Engineer: The binder covers a mixed surface of hydrophobic side chains and acidic loops on an N-acetyltransferase domain-containing protein.

The target sequence is MVVALQRVPESEKEILRNLYALYLHDLSKFTANIKIGADGFFEYEDLHMLWKNDGITPYFIKMNHSIVGFLLLLERPFLKKENDFGINDIFILNQYKGKGIGKQVIENLLEEKRGQYFVIELIKNVPAVTFWKKVYRELNIKFDERKQIIDDEECLVQTFKI

The starting minibinder is SDEEIVDEMFERAGLSPGFAFLFAVYNYMKPSQKQRIIEIARAGGDPREAARELAEEVAKQLKLSKRGREKLEKLILRVVKRLRQ

Structure prediction before any mutation:
């Protein structure tokens, strides 16, 4: 069983848009700031902007050539301050959750891209907070954690160095 | 500095799940447009028309959706409010 990251080319933007709609629906359980669009979809506004910046990289998460989720990585030169990387979003399709795929993806990423990282979670998103705490524990990652209000939502901002 | 506050607030807003496009937008704004946020704050009074005009200008330049422009406008107003504190 092979878990891999594949860059999402702009030509496959609509596949990513569909995955974001599912992810945003899941997140809407935890924040009123995510609302369905007039066309009945949870839409990531201005998704095209992701391909206009160096250092913003959407990846498909693939298992045996099948798309099972996505990851949005922020890095230099997009990031300009103390952090080298940010894992902005990670989403695994429900049928593939609980199989260790998310942890394997993160472990592979951290082995290849060393530096200072940040991760942000909505505090109310207990599944995401639990996932990251388990990753940090199992990979022996020491991290700093601060509460911060971002766009009127209480978040955890976690930072660590690899 | 006022410039550091603007940078920080756009970075923070772009870190919300599904909102990274706002930080991408900020990276493409012209220096004069970024400075204009500070000028709106310094002018005093009701910033809404000036913030809307700036958001519309940037949205046309970057071909943003209506919702993307509205989020940018709201963020500009929050930055202006912070700068006035």
């Amino acid at each position: 069983m092979v878990v891999a990251l594949q860059r999402v080319p702009e030509s496959e933007k609509e596949i990513l848009r569909n995955l974001y709609a599912l992810y945003l629906h899941d997140l809407s359980k935890f924040t009123a700031n995510i609302k369905i669009g007039a066309d009945g979809f949870f839409e990531y506004e201005d998704l095209h902007m992701l391909w206009k910046n160096d250092g913003i990289t959407p990846y498909f998460i693939k298992m045996n050539h099948s798309i099972v989720g996505f990851l949005l990585l922020l890095e230099r030169p997009f990031l300009k301050k103390e952090n080298d990387f940010g894992i902005n979003d990670i989403f695994i399709l429900n049928q593939y959750k609980g199989k260790g795929i998310g942890k394997q993806v993160i472990e592979n990423l951290l082995e290849e891209k060393r530096g200072q990282y940040f991760v942000i979670e909505l505090i109310k998103n207990v599944p995401a907070v639990t996932f990251w705490k388990k990753v940090y524990r199992e990979l022996n990652i020491k991290f700093d954690e601060r509460k911060q209000i971002i766009d009127d939502e209480e978040c955890l901002v976690q930072t660590f160095k690899i | 500095s006022d410039e550091e506050i603007v940078d920080e607030m756009f970075e923070r807003a772009g870190l919300s799940p599904g909102f990274a496009f706002l930080f991408a937008v900020y990276n493409y704004m012209k220096p004069s447009q970024k400075q204009r946020i500070i000028e709106i704050a310094r002018a005093g009074g009701d910033p809404r028309e000036a913030a809307r005009e700036l958001a519309e200008e940037v949205a046309k330049q970057l071909k943003l959706s209506k919702r993307g422009r509205e989020k940018l406008e709201k963020l500009i107003l929050r930055v202006v409010k912070r700068l006035r504190q």

Analyst: Every structure and outcome here comes from a prediction model, with no binding measured.

Engineer: Binder Leu64 rests against target Asp46 and Met49. Does L64H give the target a stronger partner than our baseline, the starting design?

Analyst: No, a weaker one is predicted. The binder cannot be placed reliably, perhaps because polar histidine suits Met49 poorly.

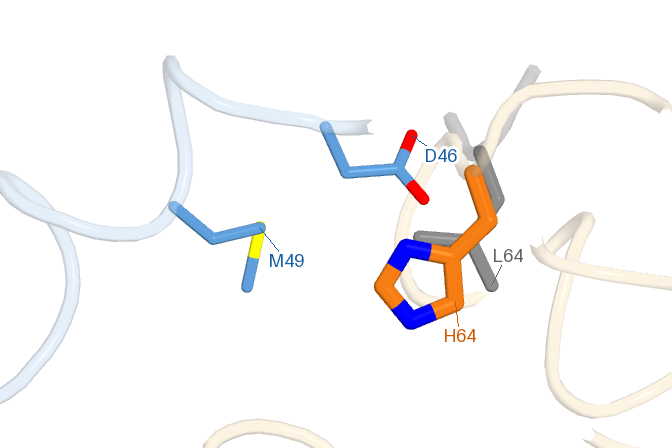
L64H beside target Asp46 and Met49, with the old side chain gray, the new one orange and target residues blue. Each close-up shows one of several predicted models, with close polar atoms joined by dashes; the text counts only contacts that most of the models share.

Engineer: Binder Leu15, in helix 1, contacts target Phe118 and Ile120. Up, down or flat: binding after L15A?

Analyst: Flat, in the prediction. Alanine reaches only Phe118, and binder Glu11 loses its salt bridge to target Lys81. Leucine's bulk seems dispensable.

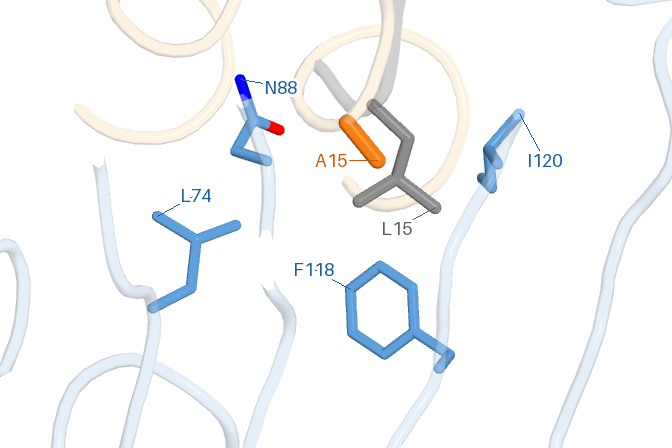
L15A near target Phe118 and Ile120.

Engineer: Binder Glu11 pairs with target Lys81, while binder Ala13 grazes target Ile150. Say we introduce E11P/A13G. Gain, loss or no real change?

Analyst: No real change is expected. The salt bridge goes and the binder shifts, its Gly14 backbone now hydrogen-bonding to target Asn88. New contacts may offset lost ones.

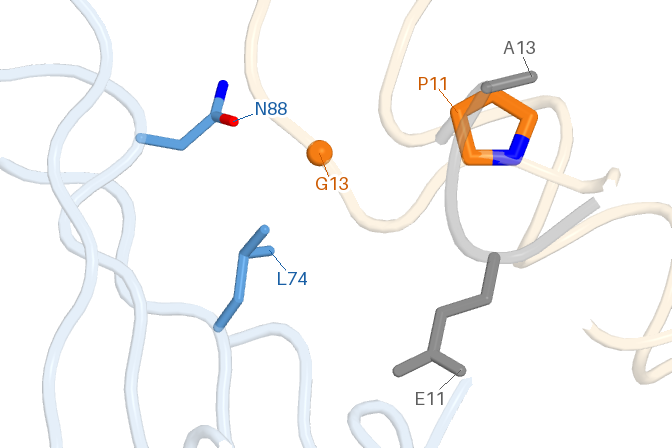
E11P/A13G near target Leu74 and Asn88, with the old binder laid onto the new pose.

Engineer: Binder Leu15 meets target Phe118 and Ile120, and Pro17, in the following loop, meets target Leu27. L15N/P17F would impair recognition. True?

Analyst: Not true; predicted recognition stays steady. Asparagine keeps Phe118, and phenylalanine trades Leu27 for target Thr31, Leu122 and Glu153, apparently an even exchange overall.

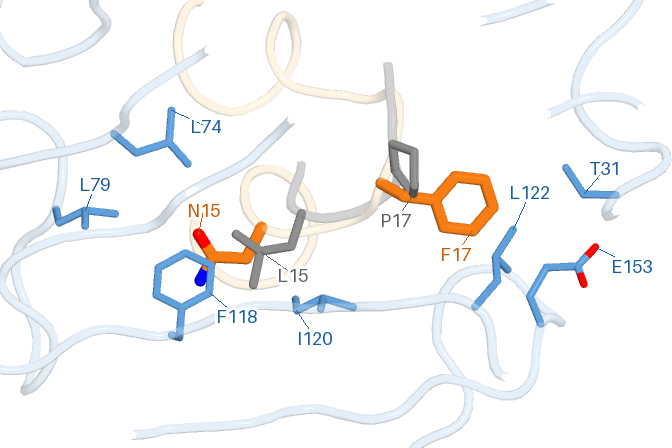
L15N/P17F with target Thr31, Phe118, Leu122 and Glu153.

Engineer: Binder Gly18 brushes target Leu24, Tyr44 and Asp89, and binder Arg67, in helix 5, forms a salt bridge with target Glu45. Is G18F/R67Q a stronger partner?

Analyst: No, it is modelled as equivalent. The ring reaches target Thr31, Ile34, Leu122 and Glu153, while glutamine touches Glu45 without pairing charges. The effects may cancel.

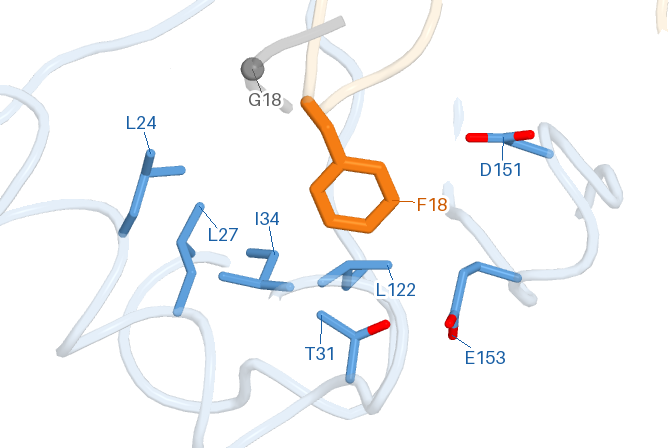
G18F among target Thr31, Ile34, Leu122 and Glu153.

Engineer: G18S/F23R alters that same lightly engaged glycine and binder Phe23, which leans from helix 2 onto target Phe78. Up, down or flat?

Analyst: Computed binding is flat. Serine makes only glancing contacts and arginine still lies against Phe78, suggesting that this contact needs no binder ring.

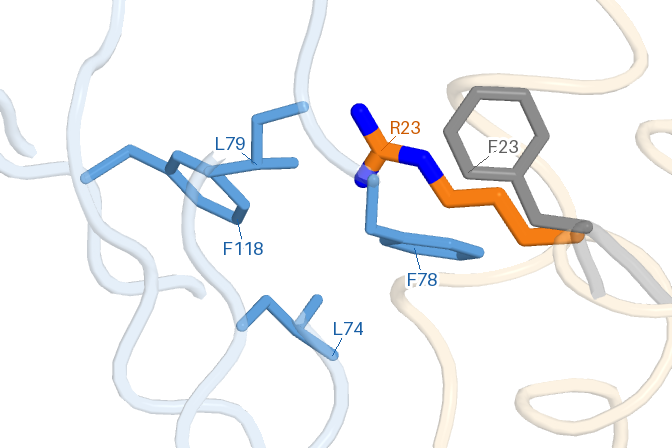
F23R near target Phe78 and Leu79.

Engineer: Binder loop residue Lys63 hardly reaches target Asp46 and His48. Suppose we make K63Y. Gain, loss or neither?

Analyst: Neither, by prediction. Tyrosine stays just as peripheral, and new hydrogen bonds elsewhere bring no evident benefit.

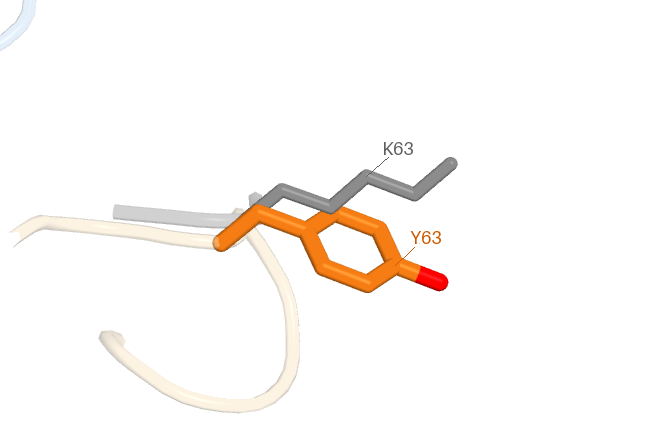
K63Y, with no target residue close enough to draw.

Engineer: Binder Gln35 and Ala43, in helix 3, have no lasting target contact. Q35E/A43E would impair recognition. True?

Analyst: Not true; modelled recognition holds. Neither glutamate engages the target, which probably explains it.

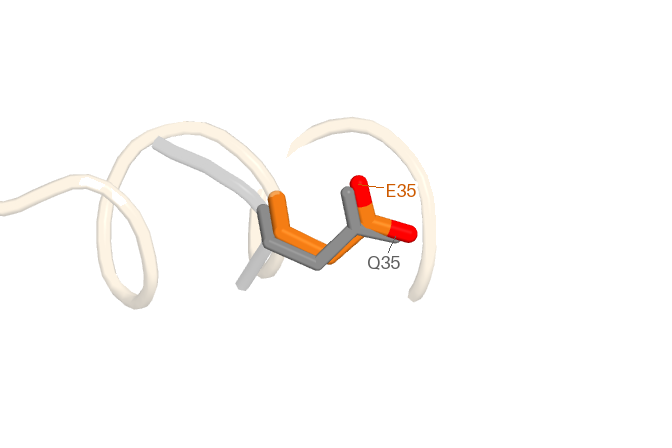
Q35E, with no target residue within drawing range.

Engineer: Binder Leu15 sits on target Phe118 and Ile120, and its loop neighbour Ser16 skims target Asn88, Ile150 and Asp151. Does L15R/S16L make a stronger partner?

Analyst: Yes, a far stronger one is predicted, and this candidate becomes the baseline. Arg15 keeps both contacts, while Leu16 packs against Ile150 and hydrogen-bonds through its backbone to Asn88. The binder's Gly18 backbone also bonds to target Asp89. The loop seems better seated, though neither change can be credited alone.

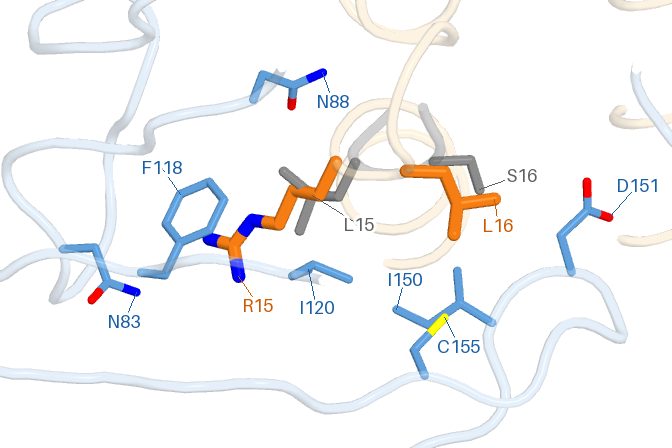
L15R/S16L with target Asn88, Phe118, Ile120 and Ile150.

Engineer: Binder Leu75, in helix 5, makes no consistent target contact. Up, down or flat after L75K?

Analyst: Predicted binding goes up, so the baseline takes this change. Lysine forms a salt bridge with target Asp151, while binder Arg78 loses its own. A polar side chain plausibly suits this acidic edge better than leucine.

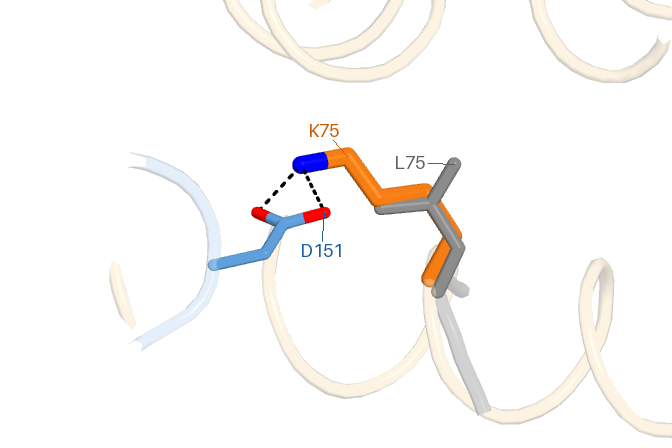
L75K beside target Asp151.

Engineer: Binder Arg15 contacts target Phe118 and Ile120, and binder Pro17 touches target Leu27. Say we build in R15D/P17F. Gain, loss or no real change?

Analyst: A large predicted loss. Asp15 leaves its hydrophobic partners and makes a backbone hydrogen bond to target Asp151, bringing like charges together. Phe17 meets target Ile34, and the loop's bonds to target Asn88 and Asp89 vanish. Repulsion and an unseated loop are likely causes, but the changes aren't separated.

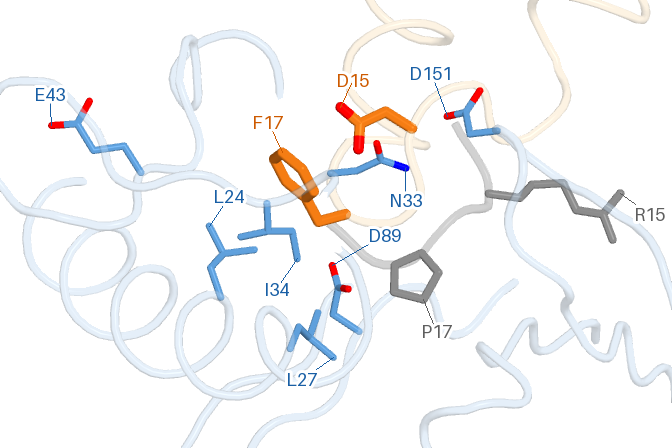
R15D/P17F with target Leu27, Ile34, Asp89 and Asp151.

Engineer: In this baseline, binder Asn27 only brushes target Asn53, Phe78 and Lys80, as binder Lys63 does target Asp46 and His48. N27H/K63N would impair recognition. True?

Analyst: True, recognition is predicted to suffer. Histidine settles against Phe78 and Asn63 stays marginal, so the contacts don't explain the decline.

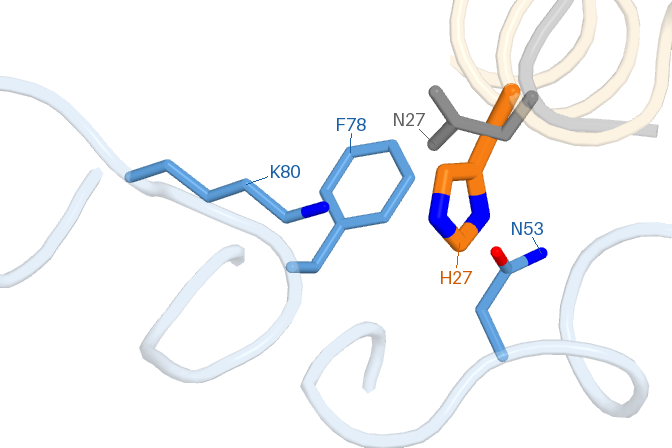
N27H near target Asn53, Phe78 and Lys80.

Engineer: Binder Phe19 touches target Ile34. Binder Phe21, in helix 2, lies against target Tyr44 and makes a backbone hydrogen bond to it. Is F19N/F21W a stronger partner than the baseline?

Analyst: Yes, stronger by prediction, and it is the new baseline. Trp21 keeps both Tyr44 interactions and extends to target Glu45. Asn19 releases Ile34, and binder Pro17 gains target Leu122. The broader ring may cover more surface, or losing Phe19 may let the loop settle.

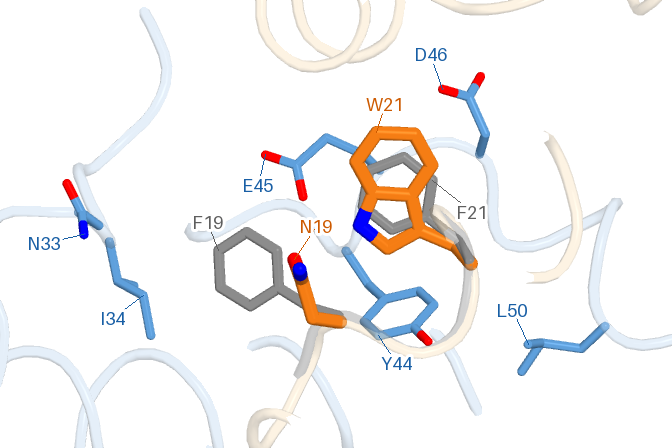
F19N/F21W with target Ile34, Tyr44 and Glu45.

Engineer: Binder Arg15 still meets target Phe118 and Ile120, and binder Leu64 meets target Asp46 and Met49. Up, down or flat after R15W/L64F?

Analyst: Down, as modelled. Both rings keep those partners, but binder Leu16 loses its bond to target Asn88, and binder Arg12 approaches the like-charged target Arg146. Extra bulk at either position may nudge the binder out of place.

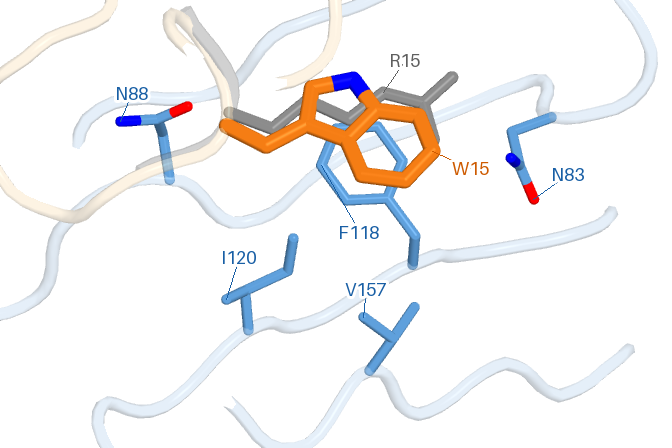
R15W near target Asn88, Phe118 and Ile120.

Engineer: Binder Lys75 pairs with target Asp151. Suppose K75E reverses the charge. Gain, loss or no real change?

Analyst: No real change is predicted, and the baseline keeps lysine. Glutamate is tolerated even beside negative Asp151, so the earlier gain probably owes more to replacing leucine with a polar residue than to the salt bridge.

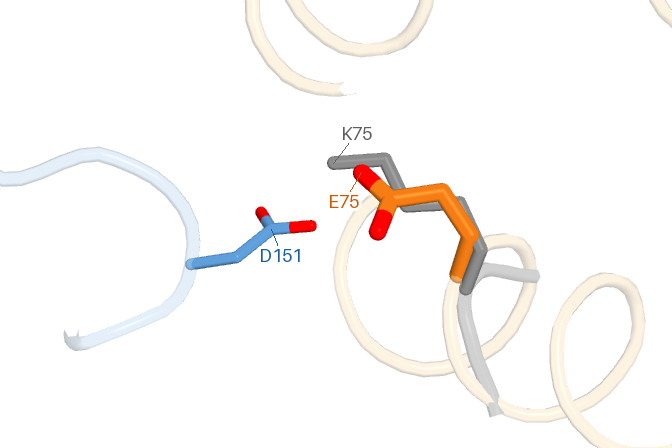
K75E beside target Asp151.

Engineer: Binder Ala24, in helix 2, sits against target Met49. A24W would impair recognition. True?

Analyst: True, modelled recognition is impaired. Tryptophan adds target Tyr44, Leu50, Asn53, Ile56 and Phe78, yet binder Leu16, Pro17 and Val25 lose target Glu153, Leu122 and Met49, respectively. The ring may act as a wedge.

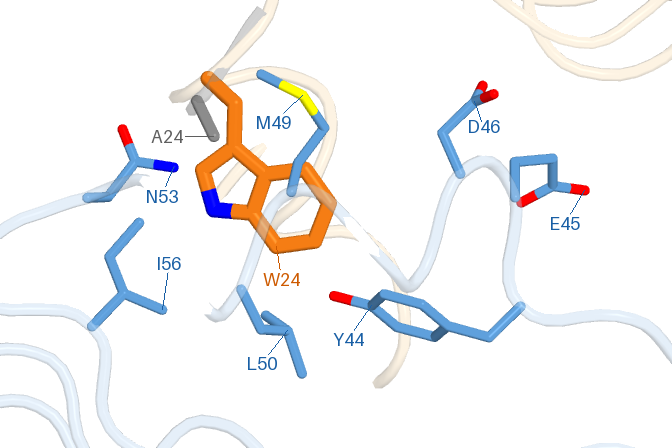
A24W among target Tyr44, Met49, Leu50, Asn53 and Ile56.

Engineer: Which candidate is best overall?

Analyst: The one carrying L15R/S16L/F19N/F21W/L75K, predicted to bind far better than the start, with a confidently modelled interface.

Its sequence is SDEEIVDEMFERAGRLPGNAWLFAVYNYMKPSQKQRIIEIARAGGDPREAARELAEEVAKQLKLSKRGREKLEKKILRVVKRLRQ

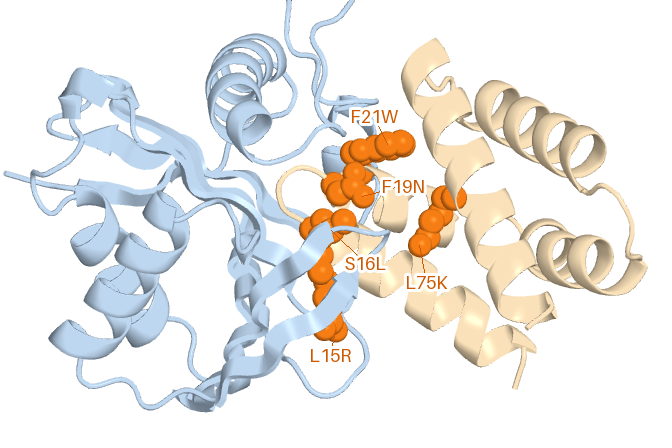
The whole final complex, with the target pale blue, the binder pale orange and side chains that differ from the start as orange spheres.

Engineer: What does this target want from a binder?

Analyst: The predictions favor a binder loop whose backbone, at Leu16 and Gly18, bonds to target Asn88 and Asp89. That arrangement appears with binder Arg15 and Leu16 together, the long arginine lying on target Phe118 and Ile120 and the hydrophobic leucine on target Ile150.

In binder helix 2, they favor a broad aromatic at 21 against target Tyr44, accompanied by polar Asn19 in the loop, and a small residue at 24 against target Met49. Binder Leu64 also covers Met49, while binder Ser65 hydrogen-bonds to target Asp46 and binder Arg67 and Lys71 pair with target Glu45. At binder position 75, either charge serves.

They disfavor histidine at binder position 64, tryptophan at 24, and the combinations R15D/P17F, R15W/L64F and N27H/K63N. Added bulk appears not to pay when it costs the loop its contacts.